Designing a minibinder against TXN2

This site on TXN2 from Flustrina poses a problem of mixed chemistry: a binder has to cover a tryptophan and several aliphatic side chains while accommodating nearby charges and the polar backbone of loops. All structures here were generated by a model, and the effects on binding were predicted from them rather than measured.

Target sequence: MALRQTAFKILNGKVWGQSLKCQQVVGRLHHGMQQRFIQTSLTNLDKFEVINIQDEKHFEEHVTQSKTPVVLDFHATWCGPCKLLAPRLEKVLSNHANPVNLVKVDVDKFEDLAIKYRVQGVPAIFAIKDGRVVDKFVGLKEEDIIEGFVEKLTS

Starting binder: DDSPEQIFGYGWPLSKEEREARRRWLRRIVEALPDEEDRRRGLEVLRRFEEEGETEEDFRELARLFRRNQ

In silico complex, binder last:
């Protein structure tokens, strides 16, 4: 017989860990210390990440060998449209039901990668599935276009 | 749209360092173009950027050269 509630009957105090282990994670980011380890684990497993590429091994791990779809963003510090696009990408991805990582590559630091992907304008955004480019766009786009781009990637 | 503003950031306020970084990046792309005449034309645009100034028309020329090689 499953005894789902046996641990909740503690008098004079909260069995913080016990009660929280049985709860859903949604809407509990406000439950600080006692929820932190559980929510962090679940959040890391179910949440997109923003990854700023530091070297070519890092790129291989998060793009070429990624087991999940990736949005790859080639950008530059001098690229004004890149600065407007970045928060739109993050907003769309943070609201997307399936986690898709955003991988960011600075074209001035990784010129050979930019050349390999034939990046000839920034921002250049690639949809990557199983290490392969399946779609791309160049230039600033509105959120509804980005939403369609990400939806297609994960469908 | 693939306007110079949207794909090269033309018209945005840039520091000297940022403008130089953009030109270095554009040079790398131009030098990687497979067609010799396209490379020559792109390098001439970049020479004008350094010596005469950056114009929207010259950025459009770079965009045309890049599209030929996509």
């Amino acid at each position: 017989m499953a005894l789902r509630q046996t641990a909740f009957k503690i008098l004079n105090g909260k069995v913080w860990g016990q009660s929280l282990k049985c709860q859903q994670v949604v809407g509990r980011l406000h439950h600080g210390m006692q929820q932190r380890f559980i929510q962090t684990s679940l959040t890391n497993l179910d949440k997109f990440e923003v990854i700023n590429i530091q070297d070519e091994k890092h790129f291989e791990e998060h793009v070429t060998q990624s087991k999940t779809p990736v949005v790859l963003d080639f950008h530059a510090t001098w690229c004004g449209p890149c600065k407007l696009l970045a928060p739109r990408l993050e907003k769309v991805l943070s609201n997307h039901a399936n986690p898709v990582n955003l991988v960011k590559v600075d074209v001035d630091k990784f010129e050979d990668l930019a050349i390999k992907y034939r990046v000839q304008g920034v921002p250049a955004i690639f949809a990557i599935k199983d290490g392969r480019v399946v779609d791309k766009f160049v230039g600033l786009k509105e959120e509804d276009i980005i939403e369609g781009f990400v939806e297609k990637l994960t469908s | 749209d693939d306007s110079p503003e949207q794909i090269f950031g033309y018209g945005w306020p840039l520091s000297k360092e940022e403008r130089e970084a953009r030109r270095r990046w554009l040079r790398r792309i131009v030098e990687a173009l497979p067609d010799e005449e396209d490379r020559r034309r792109g390098l001439e645009v970049l020479r004008r950027f350094e010596e005469e100034g950056e114009t929207e028309e010259d950025f459009r020329e770079l965009a045309r050269l890049f599209r030929r090689n996509q």

The binder had 70 residues, so every higher number below belongs to the target. Initially, binder Trp25 lay among target Trp78, Val107 and residues 119 to 122. Binder Ile7 made a backbone hydrogen bond with Val122, Trp12 covered Gly80, Pro81 and Leu84, and Arg28 paired with Glu111 and Asp112.

1. The first variant changed isoleucine 7 to methionine, glutamate 17 to lysine and tryptophan 25 to phenylalanine. Computed binding went up, and this became the baseline. The smaller ring kept the indole's target partners except Val122. Met7 retained the backbone bond but left Val138, and position 17 had no steady contact either way. Phenylalanine may have fitted better, although its contribution was not isolated.

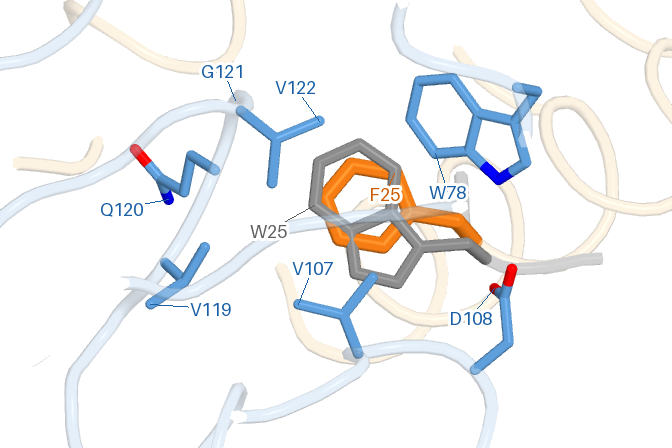
Tryptophan 25 to phenylalanine near target Trp78, Val107 and Val122, with the old side chain gray, the new orange and target residues blue. These views use one predicted model apiece and draw its polar contacts as dashes; only those that persist from model to model count as bonds in the text.

2. Changing phenylalanine 8 to tyrosine and leucine 14 to phenylalanine was predicted to diminish binding sharply. Tyr8 turned a glancing contact into a hydrogen bond with the target's Gln120 backbone and packing against Gly121, while position 14 stayed on Trp78. These apparent gains did not explain the loss.

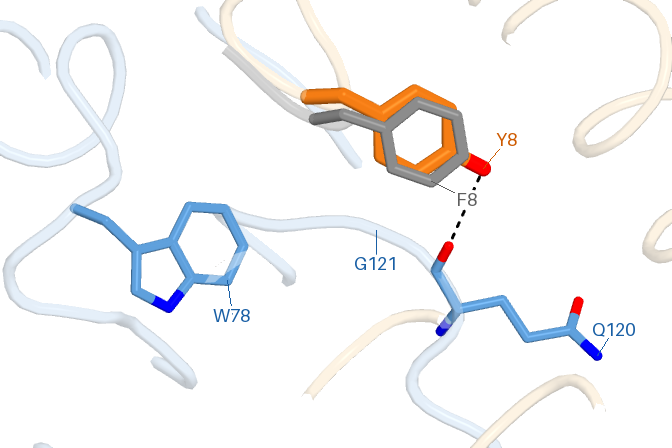
Phenylalanine 8 to tyrosine beside target Trp78, Gln120 and Gly121.

3. With glutamine 6 to tyrosine and glutamate 18 to lysine, computed binding went down. Tyr6 touched target Leu140 but lacked glutamine's hydrogen bond to its backbone, and Lys18 brought positive charge close to Lys83. Either could have been costly.

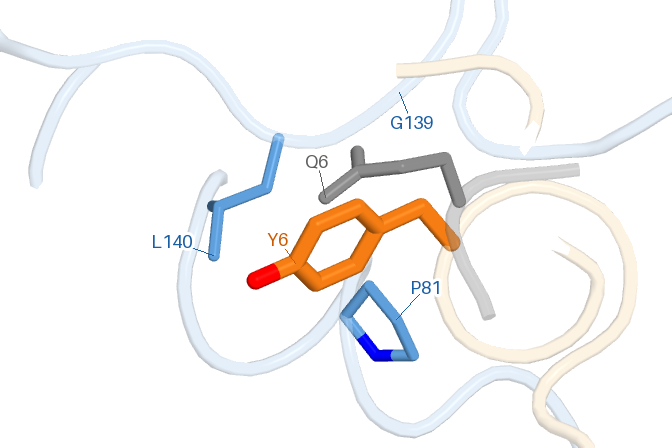
Glutamine 6 to tyrosine near target Pro81, Gly139 and Leu140.

4. A variant combining aspartate 2 to glutamate, methionine 7 to isoleucine and phenylalanine 25 to tryptophan underperformed in silico. The two reversions restored packing against target Val138 and Val122, and Glu2 only grazed Val138. Binder Gln6, however, lost its bond to Leu140, which perhaps outweighed the recovered packing.

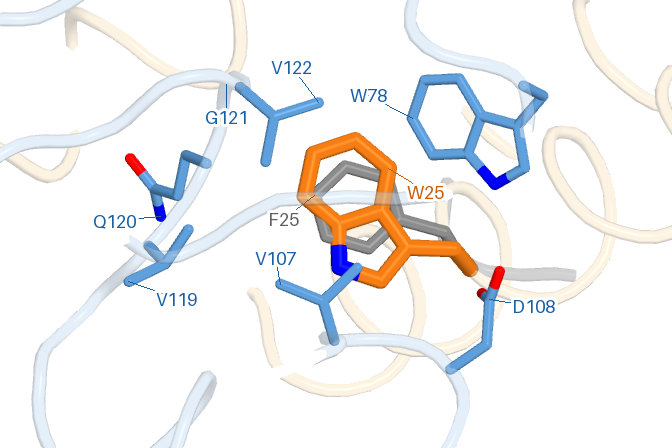
Phenylalanine 25 to tryptophan among target Trp78, Val107 and Val122.

5. Alanine 21 to lysine with alanine 63 to leucine was predicted to boost binding, and both were carried forward. Lysine's long chain rested against target Trp78 and Asp108, which alanine had scarcely reached, plausibly suiting an aromatic surface with an acidic edge. Binder Met7 also regained Val138, and Arg24 met Glu111. Leu63 made no steady target contact but could have helped indirectly.

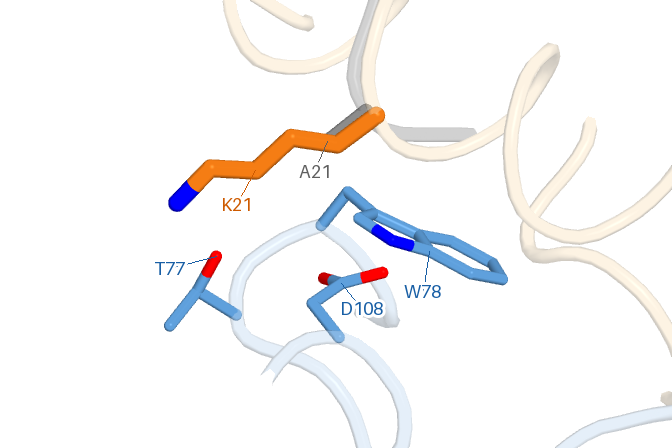
Alanine 21 to lysine beside target Thr77, Trp78 and Asp108.

6. Methionine 7 to phenylalanine, paired with arginine 22 to glutamine, sent computed binding far down. Phe7 kept the backbone bond and added target Gly121, and Gln22 remained on Trp78. Binder Arg28 lost its salt bridge to Asp112, but the contacts gave no clear reason for so large a drop.

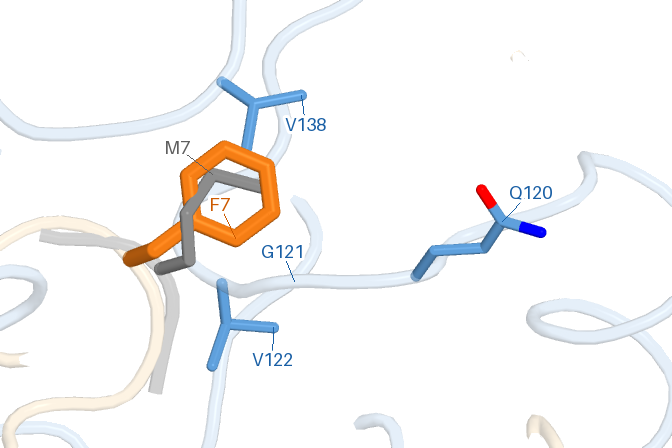
Methionine 7 to phenylalanine near target Gly121, Val122 and Val138.

7. Substituting arginine 22 to isoleucine and phenylalanine 25 to asparagine was predicted to be severely damaging. The binder could no longer be placed reliably. Both original residues had touched target Trp78, and a small polar amide was probably a poor replacement for a ring in hydrophobic surroundings.

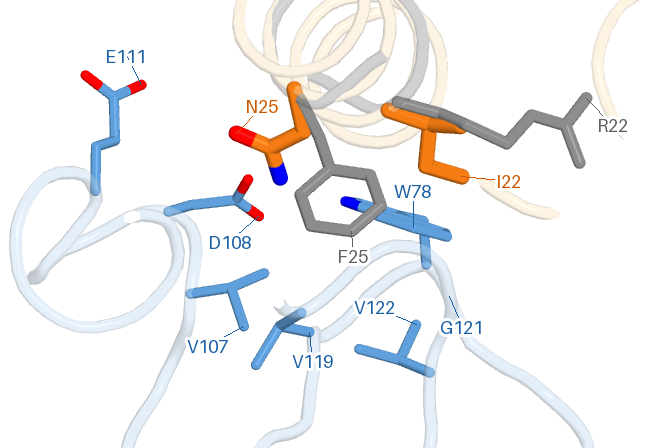
Arginine 22 to isoleucine and phenylalanine 25 to asparagine, overlaid on the baseline pose near target Trp78 and Val107.

8. After arginine 28 to methionine and phenylalanine 66 to arginine, computed binding went down. Met28 settled against target Ala114 and Ile115, giving up the salt bridges to Glu111 and Asp112, while position 66 still met Gln120. Nonpolar packing apparently did not repay the lost charge pairing, though Arg66 may have shared the blame.

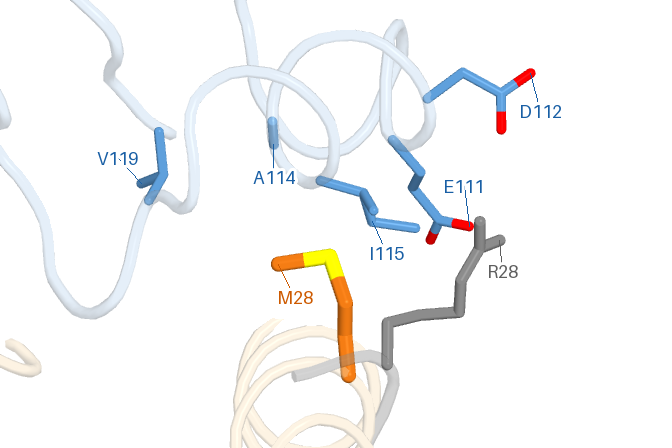
Arginine 28 to methionine beside target Glu111, Asp112, Ala114 and Ile115.

9. The variant with valine 30 to isoleucine and proline 34 to leucine outperformed the baseline in silico and replaced it. Neither position had steady target contact before or after. Elsewhere, binder Phe25 traded Val119 and Gln120 for Ala114, Leu33 reached Arg118, and Arg24 lost packing against Glu111, though the two were salt-bridged in the new baseline. The substitutions may have adjusted how the second helix sat.

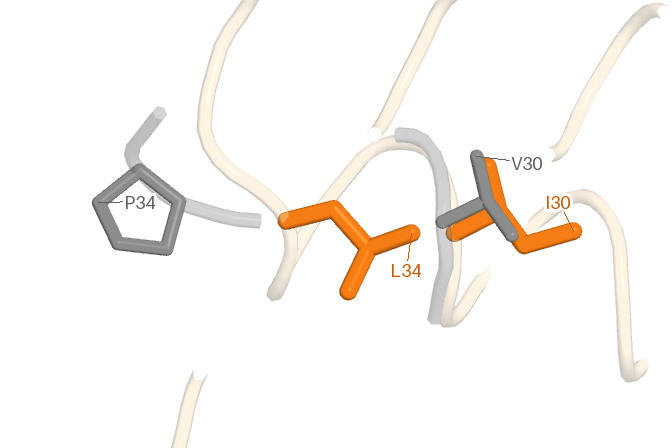
Valine 30 to isoleucine and proline 34 to leucine, with no target residue close enough to draw.

10. Glutamine 6 to asparagine with methionine 7 to valine was predicted to be tolerated, with binding about level, and the baseline stayed. Asn6 added packing against target Gly139 and Leu140. The hydrogen bonds to the Leu140 and Val122 backbones both survived, suggesting that shorter side chains could serve the same roles.

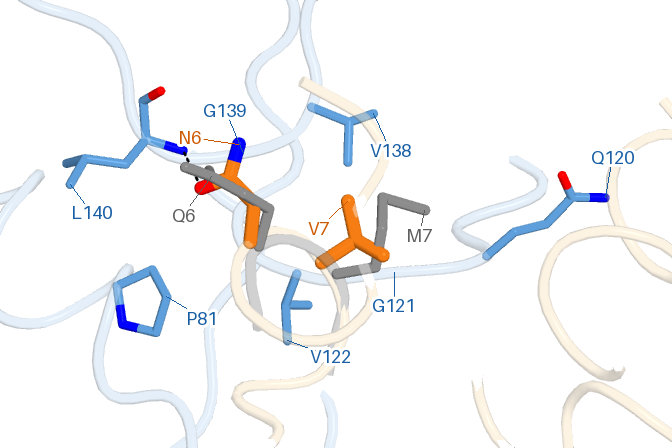
Glutamine 6 to asparagine and methionine 7 to valine near target Val122, Val138 and Leu140.

11. Next came aspartate 1 to threonine, glutamate 5 to proline and arginine 24 to glutamine, and computed binding fell steeply. Gln24 lost the salt bridge to target Glu111, and the contacts with Ala114 and Arg118 gained in variant 9 disappeared. Thr1 and Pro5 had no steady target partners, although proline might have disturbed the first helix.

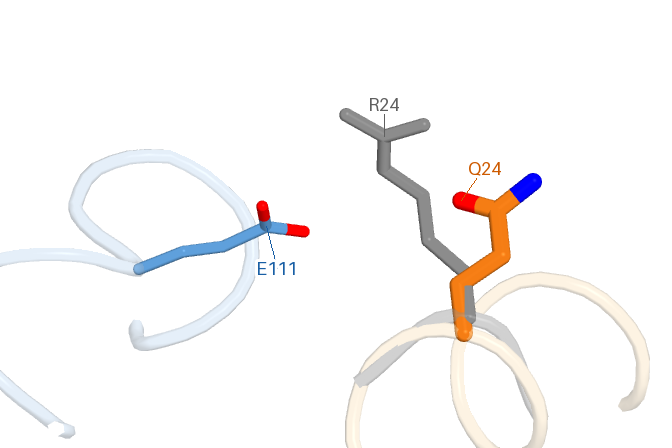
Arginine 24 to glutamine beside target Glu111.

12. Together, glutamate 18 to phenylalanine and leucine 33 to tryptophan were predicted to diminish binding greatly. Phe18 added target Thr77, and Trp33 kept Arg118 while hydrogen bonding to the Ile115 backbone. Binder Lys21 shifted from Asp108 to Trp78, a possible cost, but the contacts left the size of the loss unexplained.

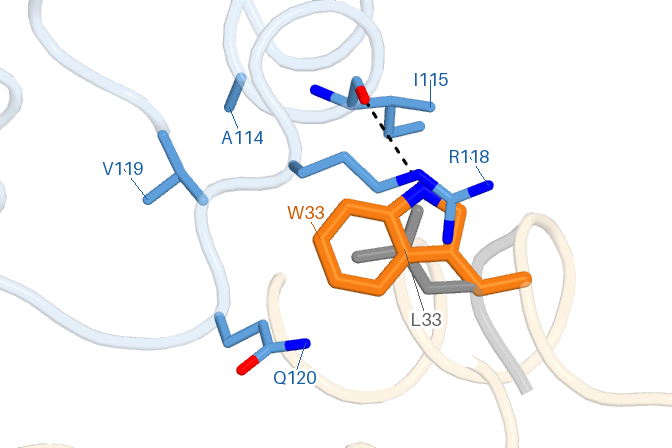
Leucine 33 to tryptophan near target Ile115 and Arg118.

13. Arginine 24 to isoleucine plus phenylalanine 66 to leucine underperformed badly in silico. Ile24 could not form the salt bridge to target Glu111. Leu66 still touched Gln120 but lost its backbone hydrogen bond there, as did binder Asn69 with Arg118. Losing these polar links together probably contributed.

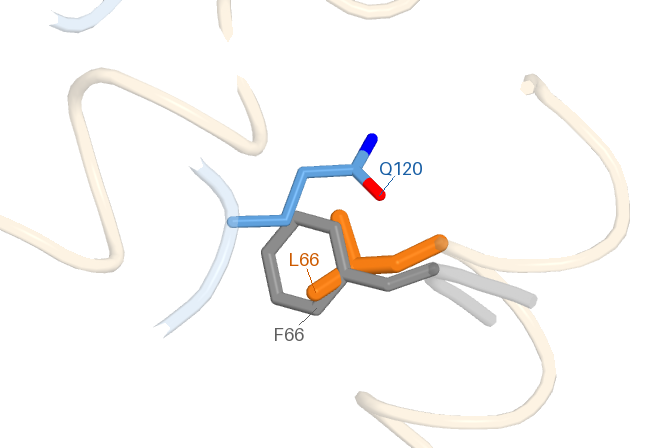
Phenylalanine 66 to leucine beside target Gln120.

14. With arginine 22 to glutamate and phenylalanine 25 to methionine, computed binding went down sharply. No dependable binding geometry emerged. Methionine is hydrophobic but lacks the flat face that Phe25 had offered target Trp78, so shape may have mattered, as may the charge reversal at position 22.

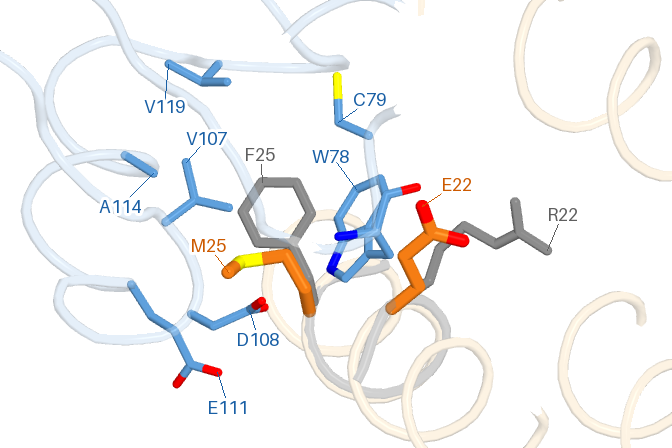
Arginine 22 to glutamate and phenylalanine 25 to methionine, overlaid on the baseline pose near target Trp78, Val107 and Ala114.

15. The combination of glutamate 18 to leucine, arginine 28 to lysine and asparagine 69 to valine was predicted to be damaging. Position 18 moved from target Trp78 to Thr77, and Val69 lost the backbone bond to Arg118. Lys28 touched Glu111 without a salt bridge, suggesting that this pairing depended on arginine's reach and geometry as well as its charge.

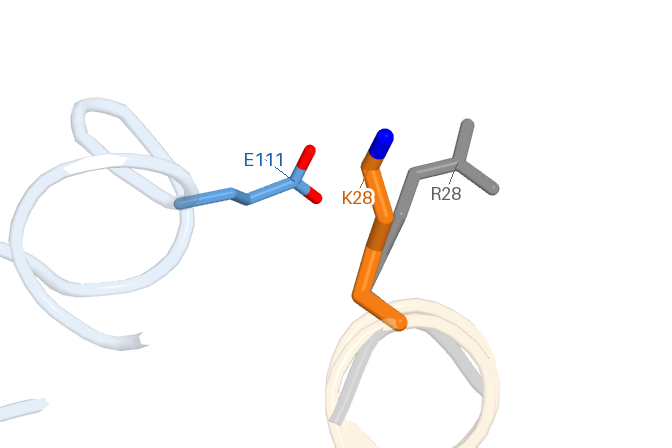
Arginine 28 to lysine beside target Glu111.

16. Arginine 22 to proline and leucine 33 to valine lowered computed binding greatly. Pro22 still touched target Trp78, but binder Leu14 and Glu18 came away from it, and the shorter Val33 only brushed Arg118. Proline, which lacks a backbone amide hydrogen, may have distorted the second helix.

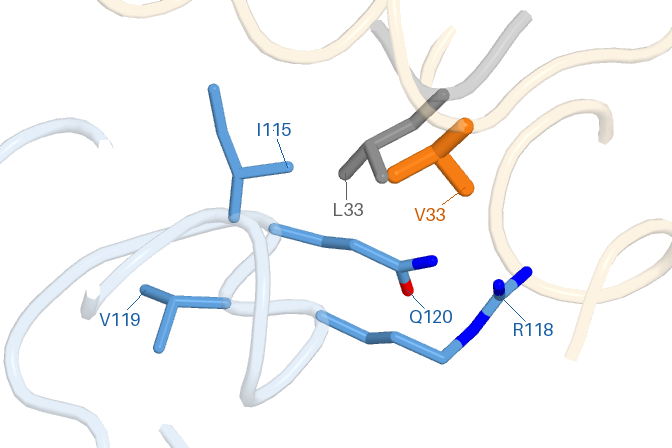
Leucine 33 to valine near target Arg118 and Gln120.

17. Phenylalanine 25 to arginine with phenylalanine 66 to histidine was predicted to be highly damaging. The modelled complex was too uncertain to assign contacts. Placing a charge where Phe25 had met target Trp78, Val107 and Ala114 was a likely cause, though His66 was not tested separately.

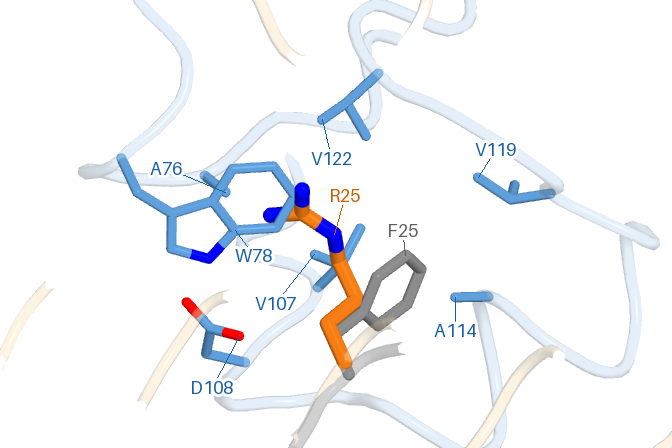
Phenylalanine 25 to arginine, overlaid on the baseline pose among target Trp78, Val107 and Ala114.

18. A variant carrying arginine 24 to methionine, leucine 33 to isoleucine and asparagine 69 to valine underperformed in silico. Met24 gave up the salt bridge to target Glu111, and Ile33 lost contact with Arg118. Val69 kept its backbone bond this time, which pointed toward the other two substitutions.

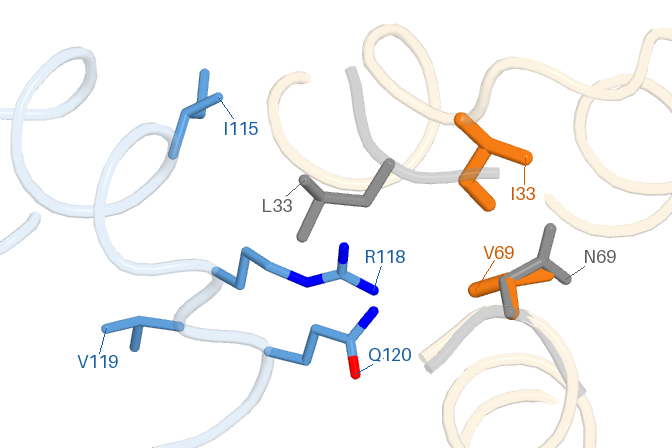
Leucine 33 to isoleucine and asparagine 69 to valine near target Arg118 and Gln120.

19. Tryptophan 12 to phenylalanine with phenylalanine 25 to proline was predicted to diminish binding drastically. The binder found no reliable placement. Proline removed the central ring and probably strained the helix, while Phe12 may have covered target Gly80, Pro81 and Leu84 less fully than the indole had.

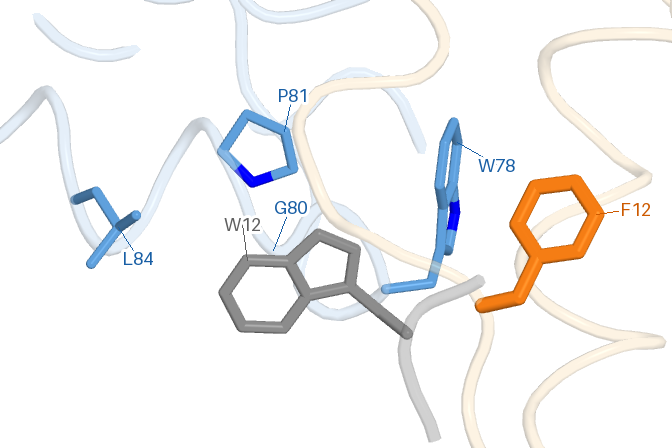
Tryptophan 12 to phenylalanine, overlaid on the baseline pose near target Gly80, Pro81 and Leu84.

The best design was variant 9, which far outperformed the start in silico and had a confidently modelled interface. Its substitutions gave it Met7, Lys17, Lys21, Phe25, Ile30, Leu34 and Leu63.

Final binder: DDSPEQMFGYGWPLSKKEREKRRRFLRRIIEALLDEEDRRRGLEVLRRFEEEGETEEDFRELLRLFRRNQ

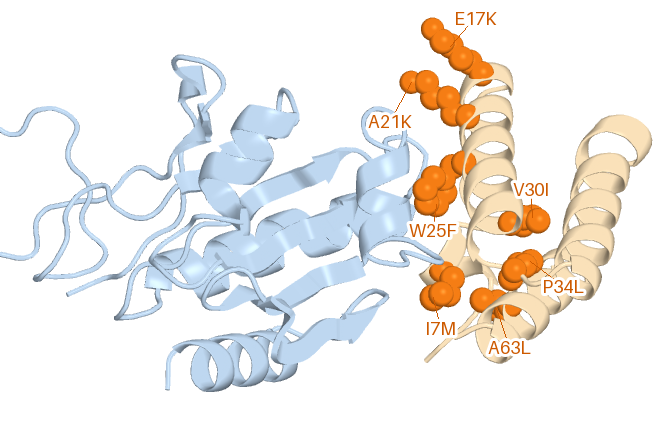
The final complex, with the target pale blue, the binder pale orange and side chains that differ from the start as orange spheres.

The predictions favor an aromatic ring at binder position 25, with phenylalanine against target Trp78, Val107 and Ala114 in the best design. Around it, Leu14, Glu18 and Arg22 cover Trp78, Lys21 reaches Asp108, and Trp12 lies over Pro81 and its neighbors. Arginines at 24 and 28 are preferred for pairing with Glu111, and leucine at 33 for packing against Arg118.

They also favor keeping the flanking hydrogen bonds: an amide side chain at binder position 6 for the Leu140 backbone, the backbone of an aliphatic residue at 7 for Val122, and the backbones of Phe66 and Asn69 for Gln120 and Arg118. Residues outside the interface deserve attention too, since changing 30 and 34 together raised computed binding.

The predictions argue against nonaromatic residues at 25, new prolines within helices, replacing the arginines at 22, 24 or 28, and adding bulky rings at the periphery merely to gain contacts. Because the substitutions always came in groups, each single-position preference remains an inference.